# Side-chain substitutions in a minibinder against an anti-anti-sigma factor

A tyrosine set in a loop is the most distinctive residue of this site, which otherwise consists largely of helical surface mixing small, polar and leucine side chains. The target is an anti-anti-sigma factor from Mycobacteriaceae, and the binder is a helical miniprotein of 63 residues. Every structure and outcome described here was computed, and none comes from an assay.

Target sequence: MSLSLTITTAGGSACLRVAGELDYQNTTELVTAVSQLITQQPAPTQIHLDFSELVFCDSAGLSGLLLVHRQTDQAGIELHLDQRPLVLDRLLHTTGTYEHLVTSVGRETATADPQGRNDTRPGETRVR

Starting binder: NIEIRILKAMVRHLKDRIKYLKEELAKGPSELLERQIEEAYKTIKLIKKQIRIYAEEEAKANN

Predicted structure:
Amino acid sequence: MSLSLTITTAGGSACLRVAGELDYQNTTELVTAVSQLITQQPAPTQIHLDFSELVFCDSAGLSGLLLVHRQTDQAGIELHLDQRPLVLDRLLHTTGTYEHLVTSVGRETATADPQGRNDTRPGETRVR
Amino acid sequence: NIEIRILKAMVRHLKDRIKYLKEELAKGPSELLERQIEEAYKTIKLIKKQIRIYAEEEAKANN
Repeated sequence: MSLSLTITTAGGSACLRVAGELDYQNTTELVTAVSQLITQQPAPTQIHLDFSELVFCDSAGLSGLLLVHRQTDQAGIELHLDQRPLVLDRLLHTTGTYEHLVTSVGRETATADPQGRNDTRPGETRVR
Repeated sequence: NIEIRILKAMVRHLKDRIKYLKEELAKGPSELLERQIEEAYKTIKLIKKQIRIYAEEEAKANN
């Protein structure tokens, strides 16, 4: 029971399919994979984590998602948690992380936050 | 910092779980309980490392 990560990139977006189990043994693999995407030239503007084949996630896995969220936020990259199974949504809700990770501010203030929104300075991507 | 609060709450819950598992283990030997306790300790170690990362980044941002 292990983690499988598959990366697909197109049009400024990267999709990272997260399949299997996300736990203390493999959380670092997820964090490393996202870190590598962030350092690409050019870096993606959006990273989509596809959880359609995720079957297990615990507190260690969630801690990895929090770190990934911080890293992408610091880099000004939108993070999307797509296709979340019930096991993940339940964990997000019971831990109080759903708003922070799913409805996160980098994308909710408006999907119309294009790169050039309102004279956007590179360090003005924003918080929330 | 909301991430630090969340991570600390997760550590607290894991510590409570370890306490419960140790009470169950005291009732008789169980390799399953010992493994669950070990995994919970390893998870706490991982999460505490992340708390330090967040705290260090917050300290730098305040300087």

Each trial altered the incumbent, meaning the best design up to that point, and was judged against it. Substitutions always refer to the binder.

## 1. E39R

The first substitution replaced E39, in the binder's second helix, with arginine. The starting design could not be placed reliably on the target, so the glutamate had no assignable contacts.

The change was predicted to be beneficial and was carried forward. R39 formed a salt bridge with target D23 and lay against target Y24. Trading a negative charge for a positive one probably suited this acidic part of the surface.

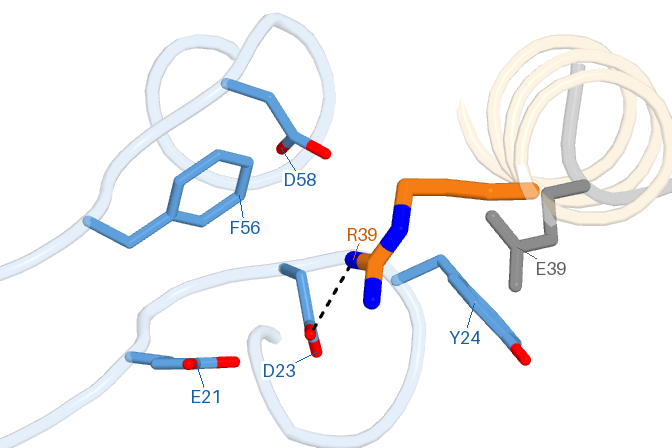
E39R near target D23, Y24 and D58, with the old side chain in gray, the new one in orange and target residues in blue. These views use one predicted model apiece and draw its polar contacts as dashes; the text counts only contacts that most of the models share.

## 2. Q50M

Binder Q50, further along the second helix, rested against target S63 and hydrogen-bonded to it.

Methionine here was predicted to be strongly beneficial, and the variant became the incumbent. M50 contacted target S63 and L67. Binder E3, I47 and I53 gained packing against target H100, S63 and L67, respectively, while binder Y54 lost its hydrogen bonds to the target backbone. A flexible, nonpolar side chain apparently fitted beside the leucine better than an amide did.

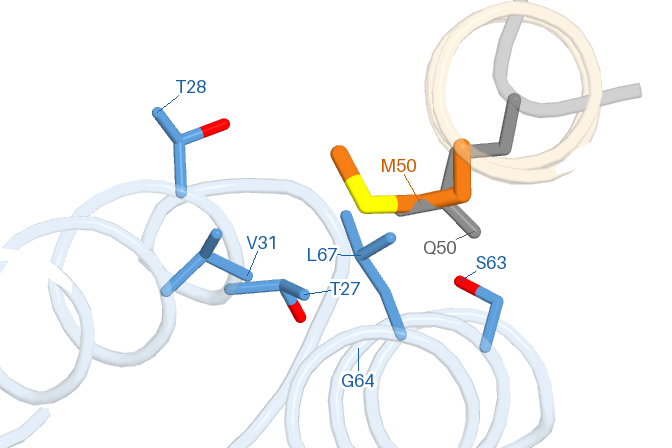
Q50M among target T27, V31, S63, G64 and L67.

## 3. L7V, M10N, K42S and I53G

In the binder's first helix, L7 touched target S63 and L66, and M10 touched S59 and L62. In the second, K42 lay against target Y24 and I53 against L67.

Together, the substitutions were predicted to be strongly deleterious and were discarded. The binder shifted on the target. N10 hydrogen-bonded to target S59 and S63, and the G53 backbone to R70, but V7 and S42 only grazed the surface. Binder I6, R39 and T43 lost packing, although new contacts formed around target Y24. The hydrogen bonds probably could not repay the lost nonpolar bulk, but no single substitution could be blamed.

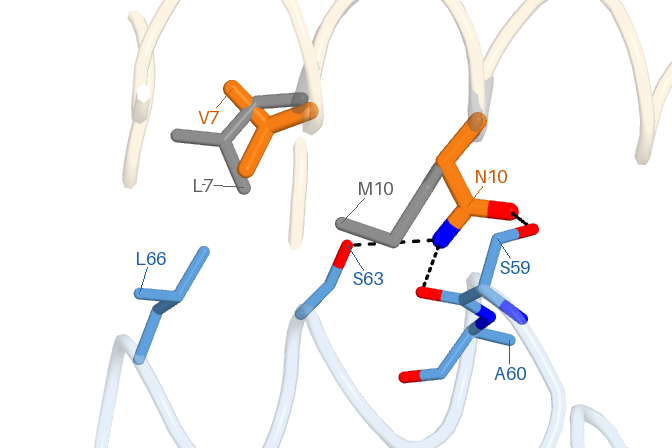
M10N and L7V near target S59, A60, S63 and L66, with the old binder laid onto the new pose.

## 4. L14I, K42R, K49H and E57D

Binder L14 and K49 made only glancing contact with target S59 and T28, respectively. K42 lay against target Y24, and E57, late in the second helix, touched and hydrogen-bonded to target Q71.

This set was predicted to be deleterious and was not kept. I14 and R42 behaved like their predecessors, while H49 had no lasting contact. The shorter D57 lost the hydrogen bond and merely brushed target L67, R70 and Q74. Reduced reach was a plausible cause, though it was not tested separately.

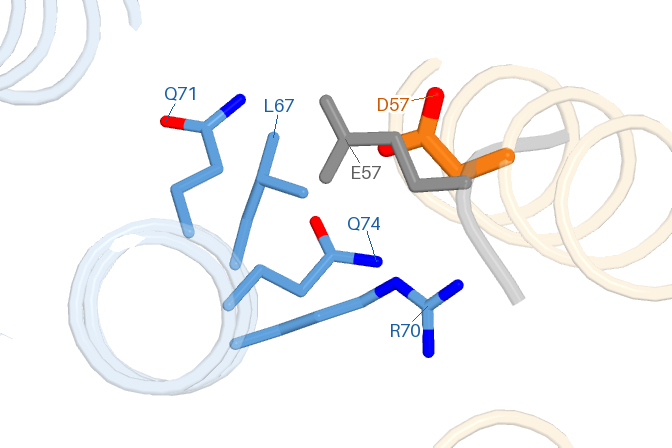
E57D beside target L67, R70, Q71 and Q74.

## 5. E3D

Near the start of the first helix, binder E3 leaned on target H100 and hydrogen-bonded to it.

Shortening it to aspartate was predicted to be neutral, so the incumbent stood. D3 preserved both interactions, suggesting that either acid could reach the histidine. Elsewhere, binder R39 gained a salt bridge with target D58 and M50 lost its packing against L67.

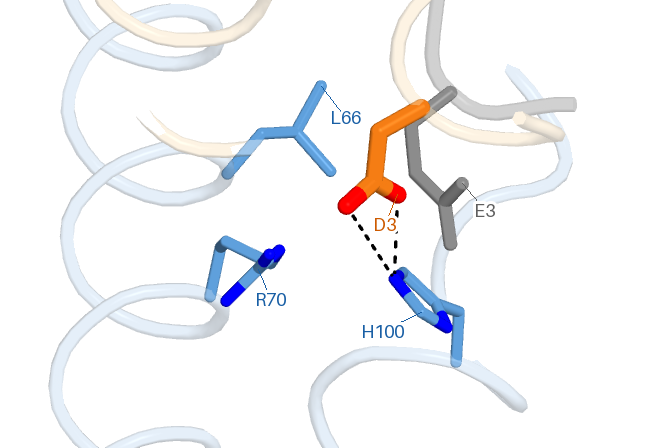
E3D with target L66, R70 and H100.

## 6. Y54I

Binder Y54, in the second helix, spread across target L66, L67 and R70.

Isoleucine was predicted to be beneficial and was adopted. I54 kept the contacts with L67 and R70, and binder R39 gained a salt bridge with target D58. That bridge had also appeared in the neutral trial 5, making it a doubtful explanation. A compact aliphatic side chain may simply have sat more easily here than a phenol ring.

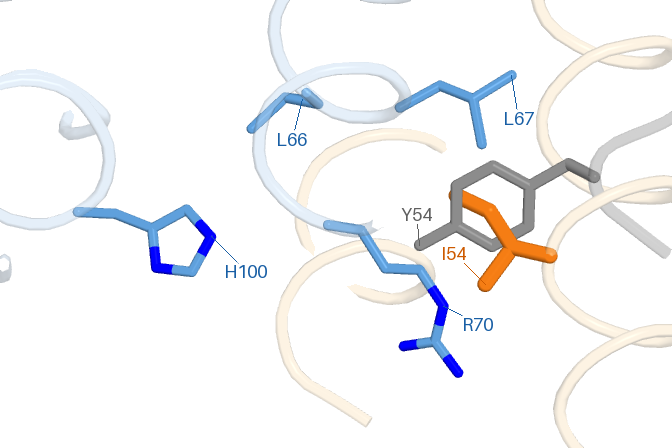
Y54I beside target L66, L67, R70 and H100.

## 7. L14N

Binder L14, in the first helix, was only lightly in contact with target S59.

The prediction for asparagine was neutral, and leucine stayed. N14 made a hydrogen bond to S59, but at the edge of the interface such a bond probably offered little over one to water.

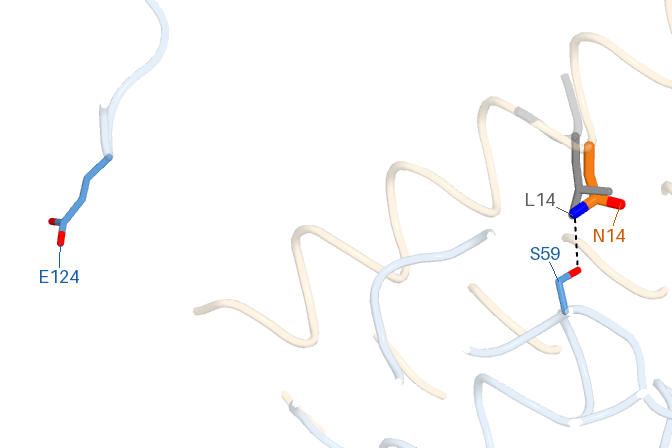
L14N with target S59 and E124.

## 8. E57K

In the incumbent, binder E57 formed a salt bridge with target R70 and a hydrogen bond with Q71.

Reversing its charge was predicted to be strongly deleterious, and the variant was dropped. K57 only skimmed target Q71 and Q74, and binder L46 lost its contact with Y24. Besides giving up the glutamate's interactions, the substitution brought a positive charge near R70, which was probably unfavorable.

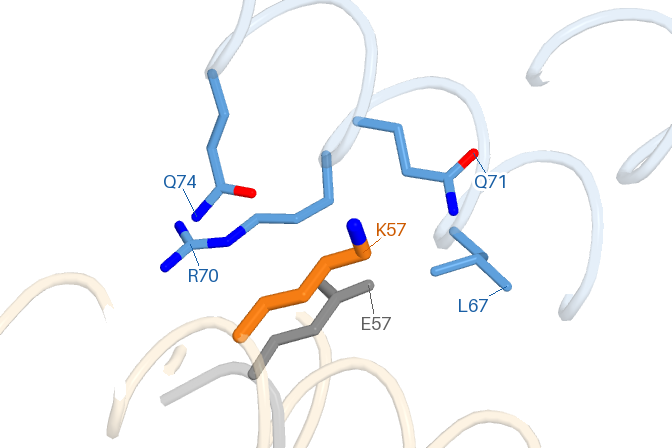
E57K near target L67, R70, Q71 and Q74.

## 9. L46M

Binder L46, midway along the second helix, nestled against target Y24, T27 and A60.

Methionine was predicted to be neutral and was not retained. M46 kept those partners and reached target T28, which binder K49 now contacted as well. The leucine seemingly already covered the useful part of this patch.

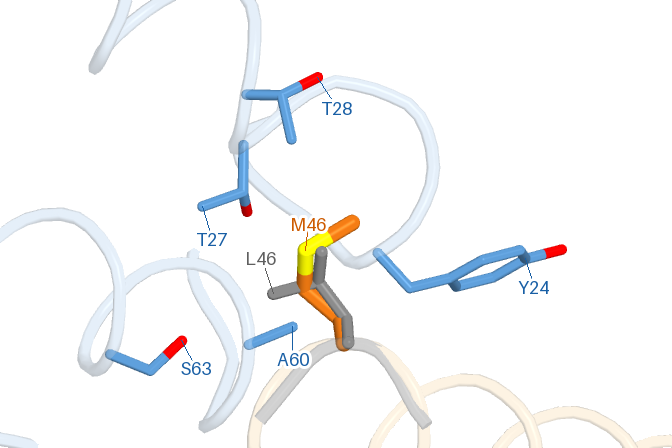
L46M among target Y24, T27, T28, A60 and S63.

## 10. L33T, L46I, I47V and I53L

All these substitutions lay in the second helix. Binder L33 had no lasting contact with the target, L46 touched target Y24, T27 and A60, I47 touched S59 and S63, and I53 touched L67.

The combination was predicted to be beneficial and became the incumbent. T33 stayed clear of the target, and I46, V47 and L53 kept their predecessors' partners. Binder M10 gained contact with target T95, and M50 with T27 and G64, while E57 lost its salt bridge and hydrogen bond. The reshaped side chains may have let the helix settle more snugly, but the credit belonged to the group.

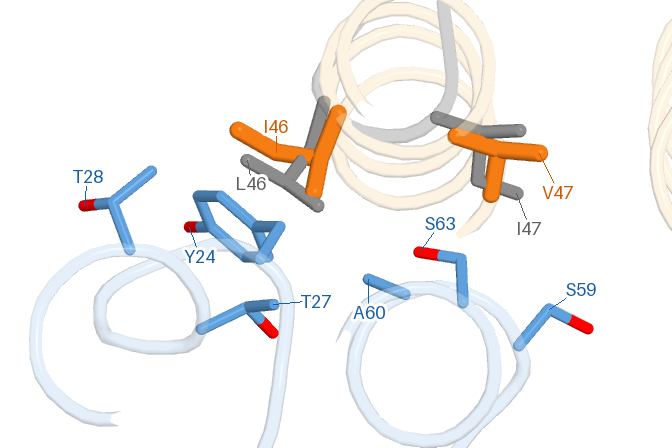
L46I and I47V against target Y24, T27, T28, S59, A60 and S63.

## 11. K49R

Binder K49, on the flank of the second helix, just reached target T28.

Arginine was predicted to be neutral, leaving the incumbent in place. R49 made the same faint contact, as might be expected for an exchange of long, positive side chains at a peripheral position.

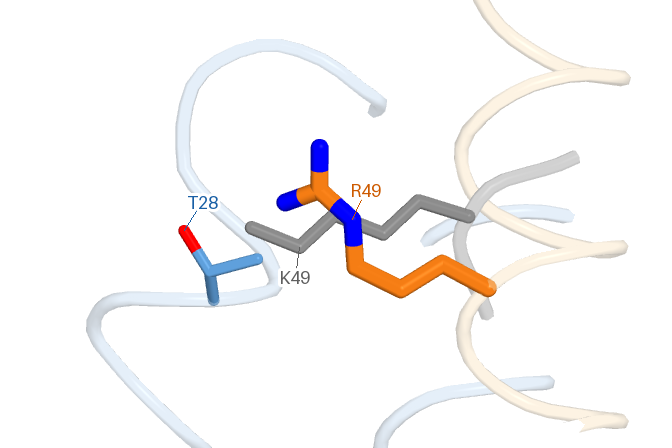
K49R beside target T28.

## 12. I46V

Binder I46 sat against target Y24, T27 and A60.

Trimming it to valine was predicted to be neutral, and isoleucine remained. V46 reached the same residues. Together with trial 9, this suggested that the patch accepted aliphatic side chains of several sizes.

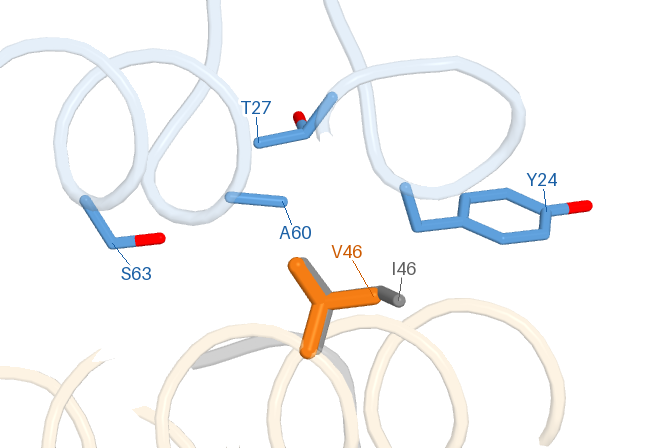
I46V with target Y24, T27, A60 and S63.

## 13. R5A

Binder R5, in the first helix, had no persistent partner on the target.

Its replacement by alanine was predicted to be neutral and was not adopted. A5 likewise stayed out of the interface, which probably explained the tolerance. Nearby, binder E3 gained a contact with target R70.

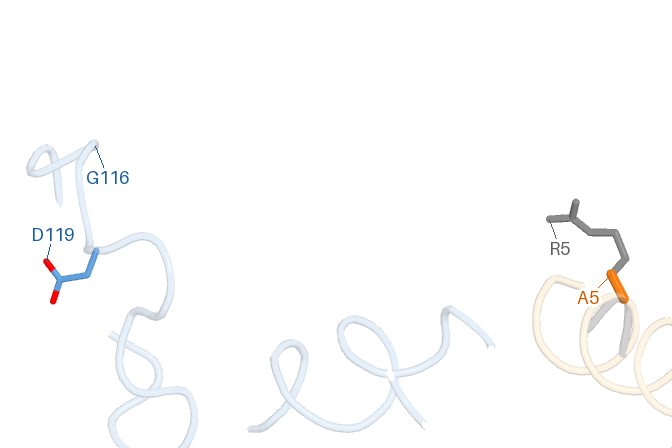
R5A with target G116 and D119.

## 14. T43H

Binder T43, in the second helix, fitted against target S59 and A60.

Histidine was predicted to be strongly deleterious and was rejected. The binder could no longer be placed reliably, so no new contacts could be read. The ring was probably too large for a position so close to these small target residues.

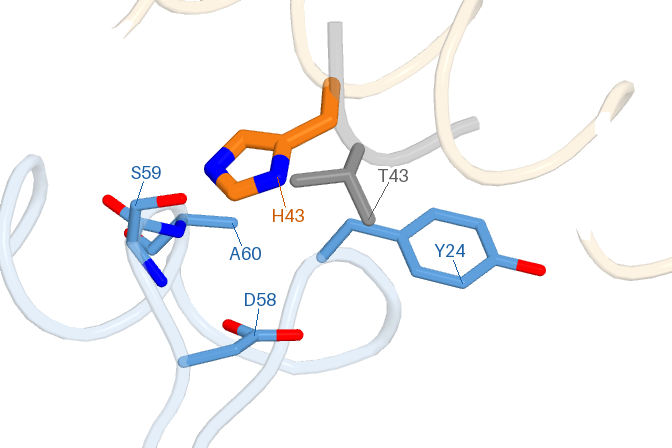
T43H near target Y24, D58, S59 and A60.

## 15. L7T, I54F, E56A and E57Q

Binder L7 contacted target S63 and L66, I54 contacted L66 and L67, and E57 lay against R70 and Q71. E56 had no regular contact with the target.

The prediction for this group was strongly deleterious, and the incumbent stood. No dependable binding geometry emerged. A polar residue at position 7, the return of a ring at 54 and the lost charge at 57 were all plausible causes, but their effects could not be separated.

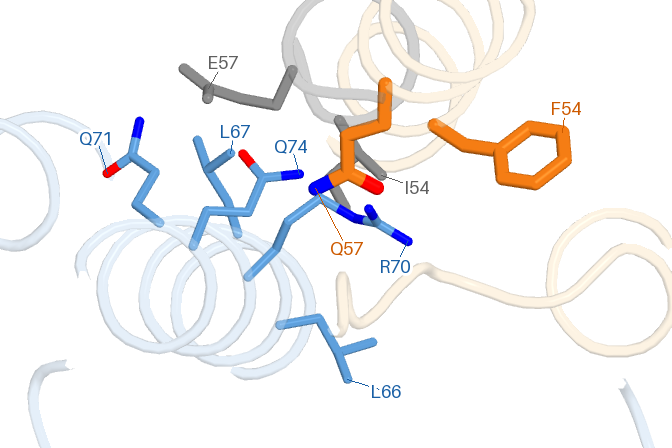
E57Q and I54F near target L66, L67, R70, Q71 and Q74, with the variant laid onto the earlier design's pose.

## 16. M50H

By this stage, binder M50 filled a space bounded by target T27, V31, S63, G64 and L67.

Histidine was predicted to be deleterious, so methionine stayed. H50 hydrogen-bonded to target S63 and the G64 backbone and still touched T27 and L67, but it missed V31. Binder I46 also lost contact with T27. As with the original glutamine, hydrogen bonding seemed a poor substitute for nonpolar fit.

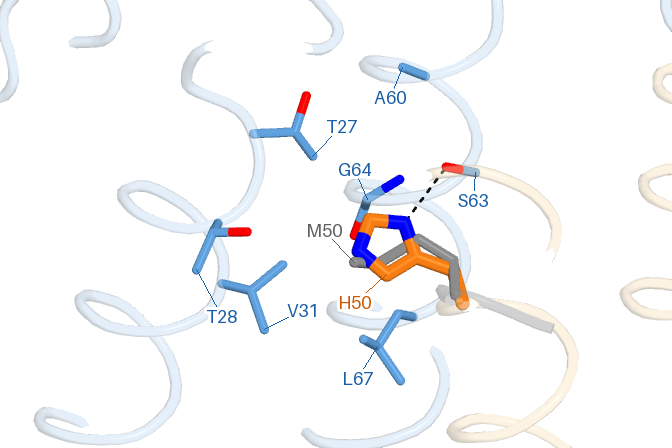
M50H among target T27, V31, S63, G64 and L67.

## 17. T43D

This substitution put aspartate in place of binder T43, which rested on target S59 and A60.

It was predicted to be strongly deleterious and was set aside. D43 still touched A60 but brought its negative charge close to target D58. Binder M50, I54 and E57 lost packing against target T27, L66 and R70, respectively. Repulsion probably unsettled the helix. With trial 14, this pointed to a position needing a side chain both small and uncharged.

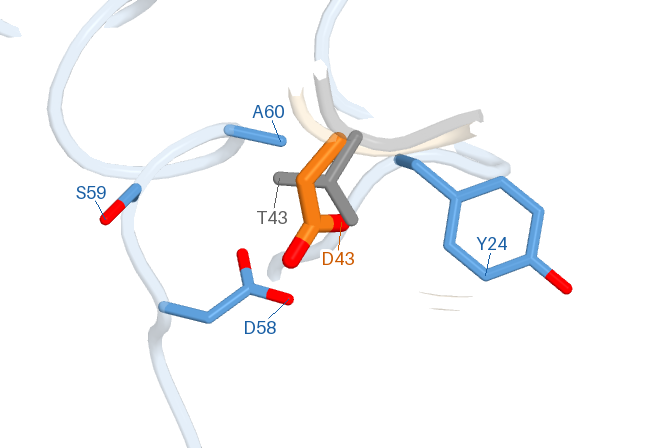
T43D near target Y24, D58, S59 and A60.

## 18. K42W

Binder K42, in the second helix, lay alongside target Y24.

Tryptophan was predicted to be neutral and was not carried forward. W42 also leaned on the tyrosine, and binder E3 gained a contact with target L66. There was apparently room for a large ring, but no advantage over the lysine's hydrocarbon stem.

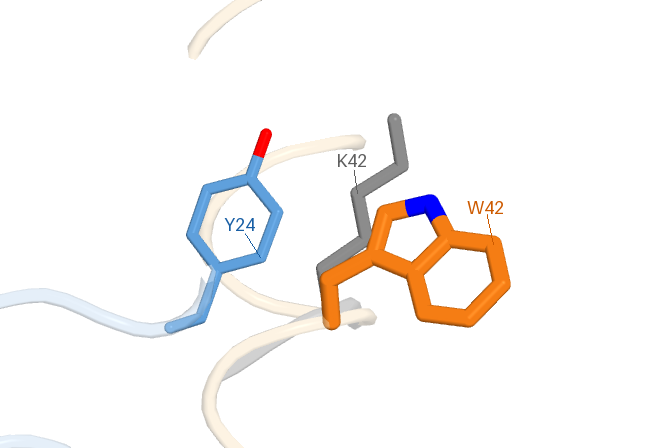
K42W beside target Y24.

## 19. M50R

Arginine replaced binder M50, which had been in contact with target T27, V31, S63, G64 and L67.

The substitution was predicted to be strongly deleterious and was discarded. The variant had no trustworthy placement on the target. Burying a bulky charged group in this largely nonpolar space was probably too costly, consistent with methionine's advantage over glutamine and histidine.

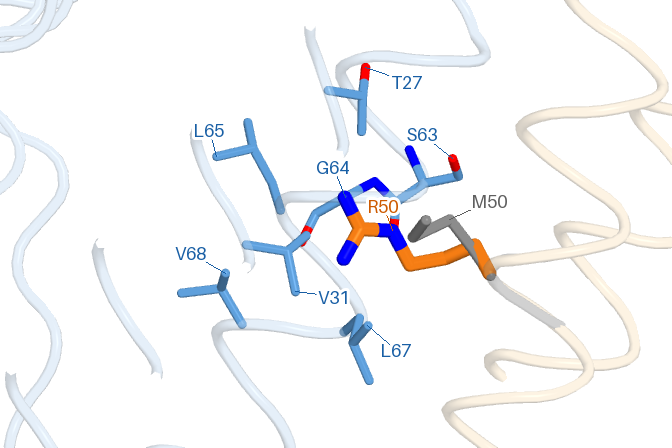
M50R near target T27, V31, S63, G64 and L67, with the variant laid onto the earlier design's pose.

## The best design and what the target favors

The best design was the incumbent from trial 10, carrying L33T, E39R, L46I, I47V, Q50M, I53L and Y54I. It was predicted to be far better than the start, and its interface was modelled with confidence.

Final binder: NIEIRILKAMVRHLKDRIKYLKEELAKGPSELTERQIERAYKTIKIVKKMIRLIAEEEAKANN

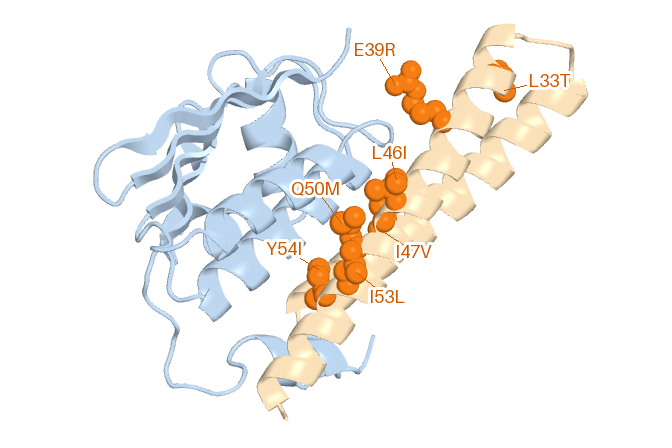
The final complex, with the target in pale blue, the binder in pale orange and the side chains that differ from the start as orange spheres.

The predictions favored a mostly nonpolar stripe along the binder's second helix. Its clearest requirements were methionine at position 50, between target T27, V31, S63, G64 and L67, and a small, uncharged residue such as threonine at 43, against S59 and A60. Aliphatic residues at 46, 47, 53 and 54 completed the stripe from target Y24 to L67. Position 46 tolerated several sizes, and isoleucine was preferred to tyrosine at 54.

In the first helix, binder I6, L7 and M10 covered target T97, S63, L66, S59, L62 and T95, although none was varied alone. At the ends of the interface, the predictions favored arginine over glutamate at binder position 39, near target Y24 and its acidic neighbors, and glutamate over lysine at 57, near R70. Either acid served at position 3, beside target H100. Binder positions 5, 14, 42 and 49 tolerated the single substitutions tried.

The features to avoid, on these predictions, were polar or charged side chains at binder position 50, bulk or negative charge at 43, positive charge at 57, and hydrogen bonds gained at the expense of nonpolar packing.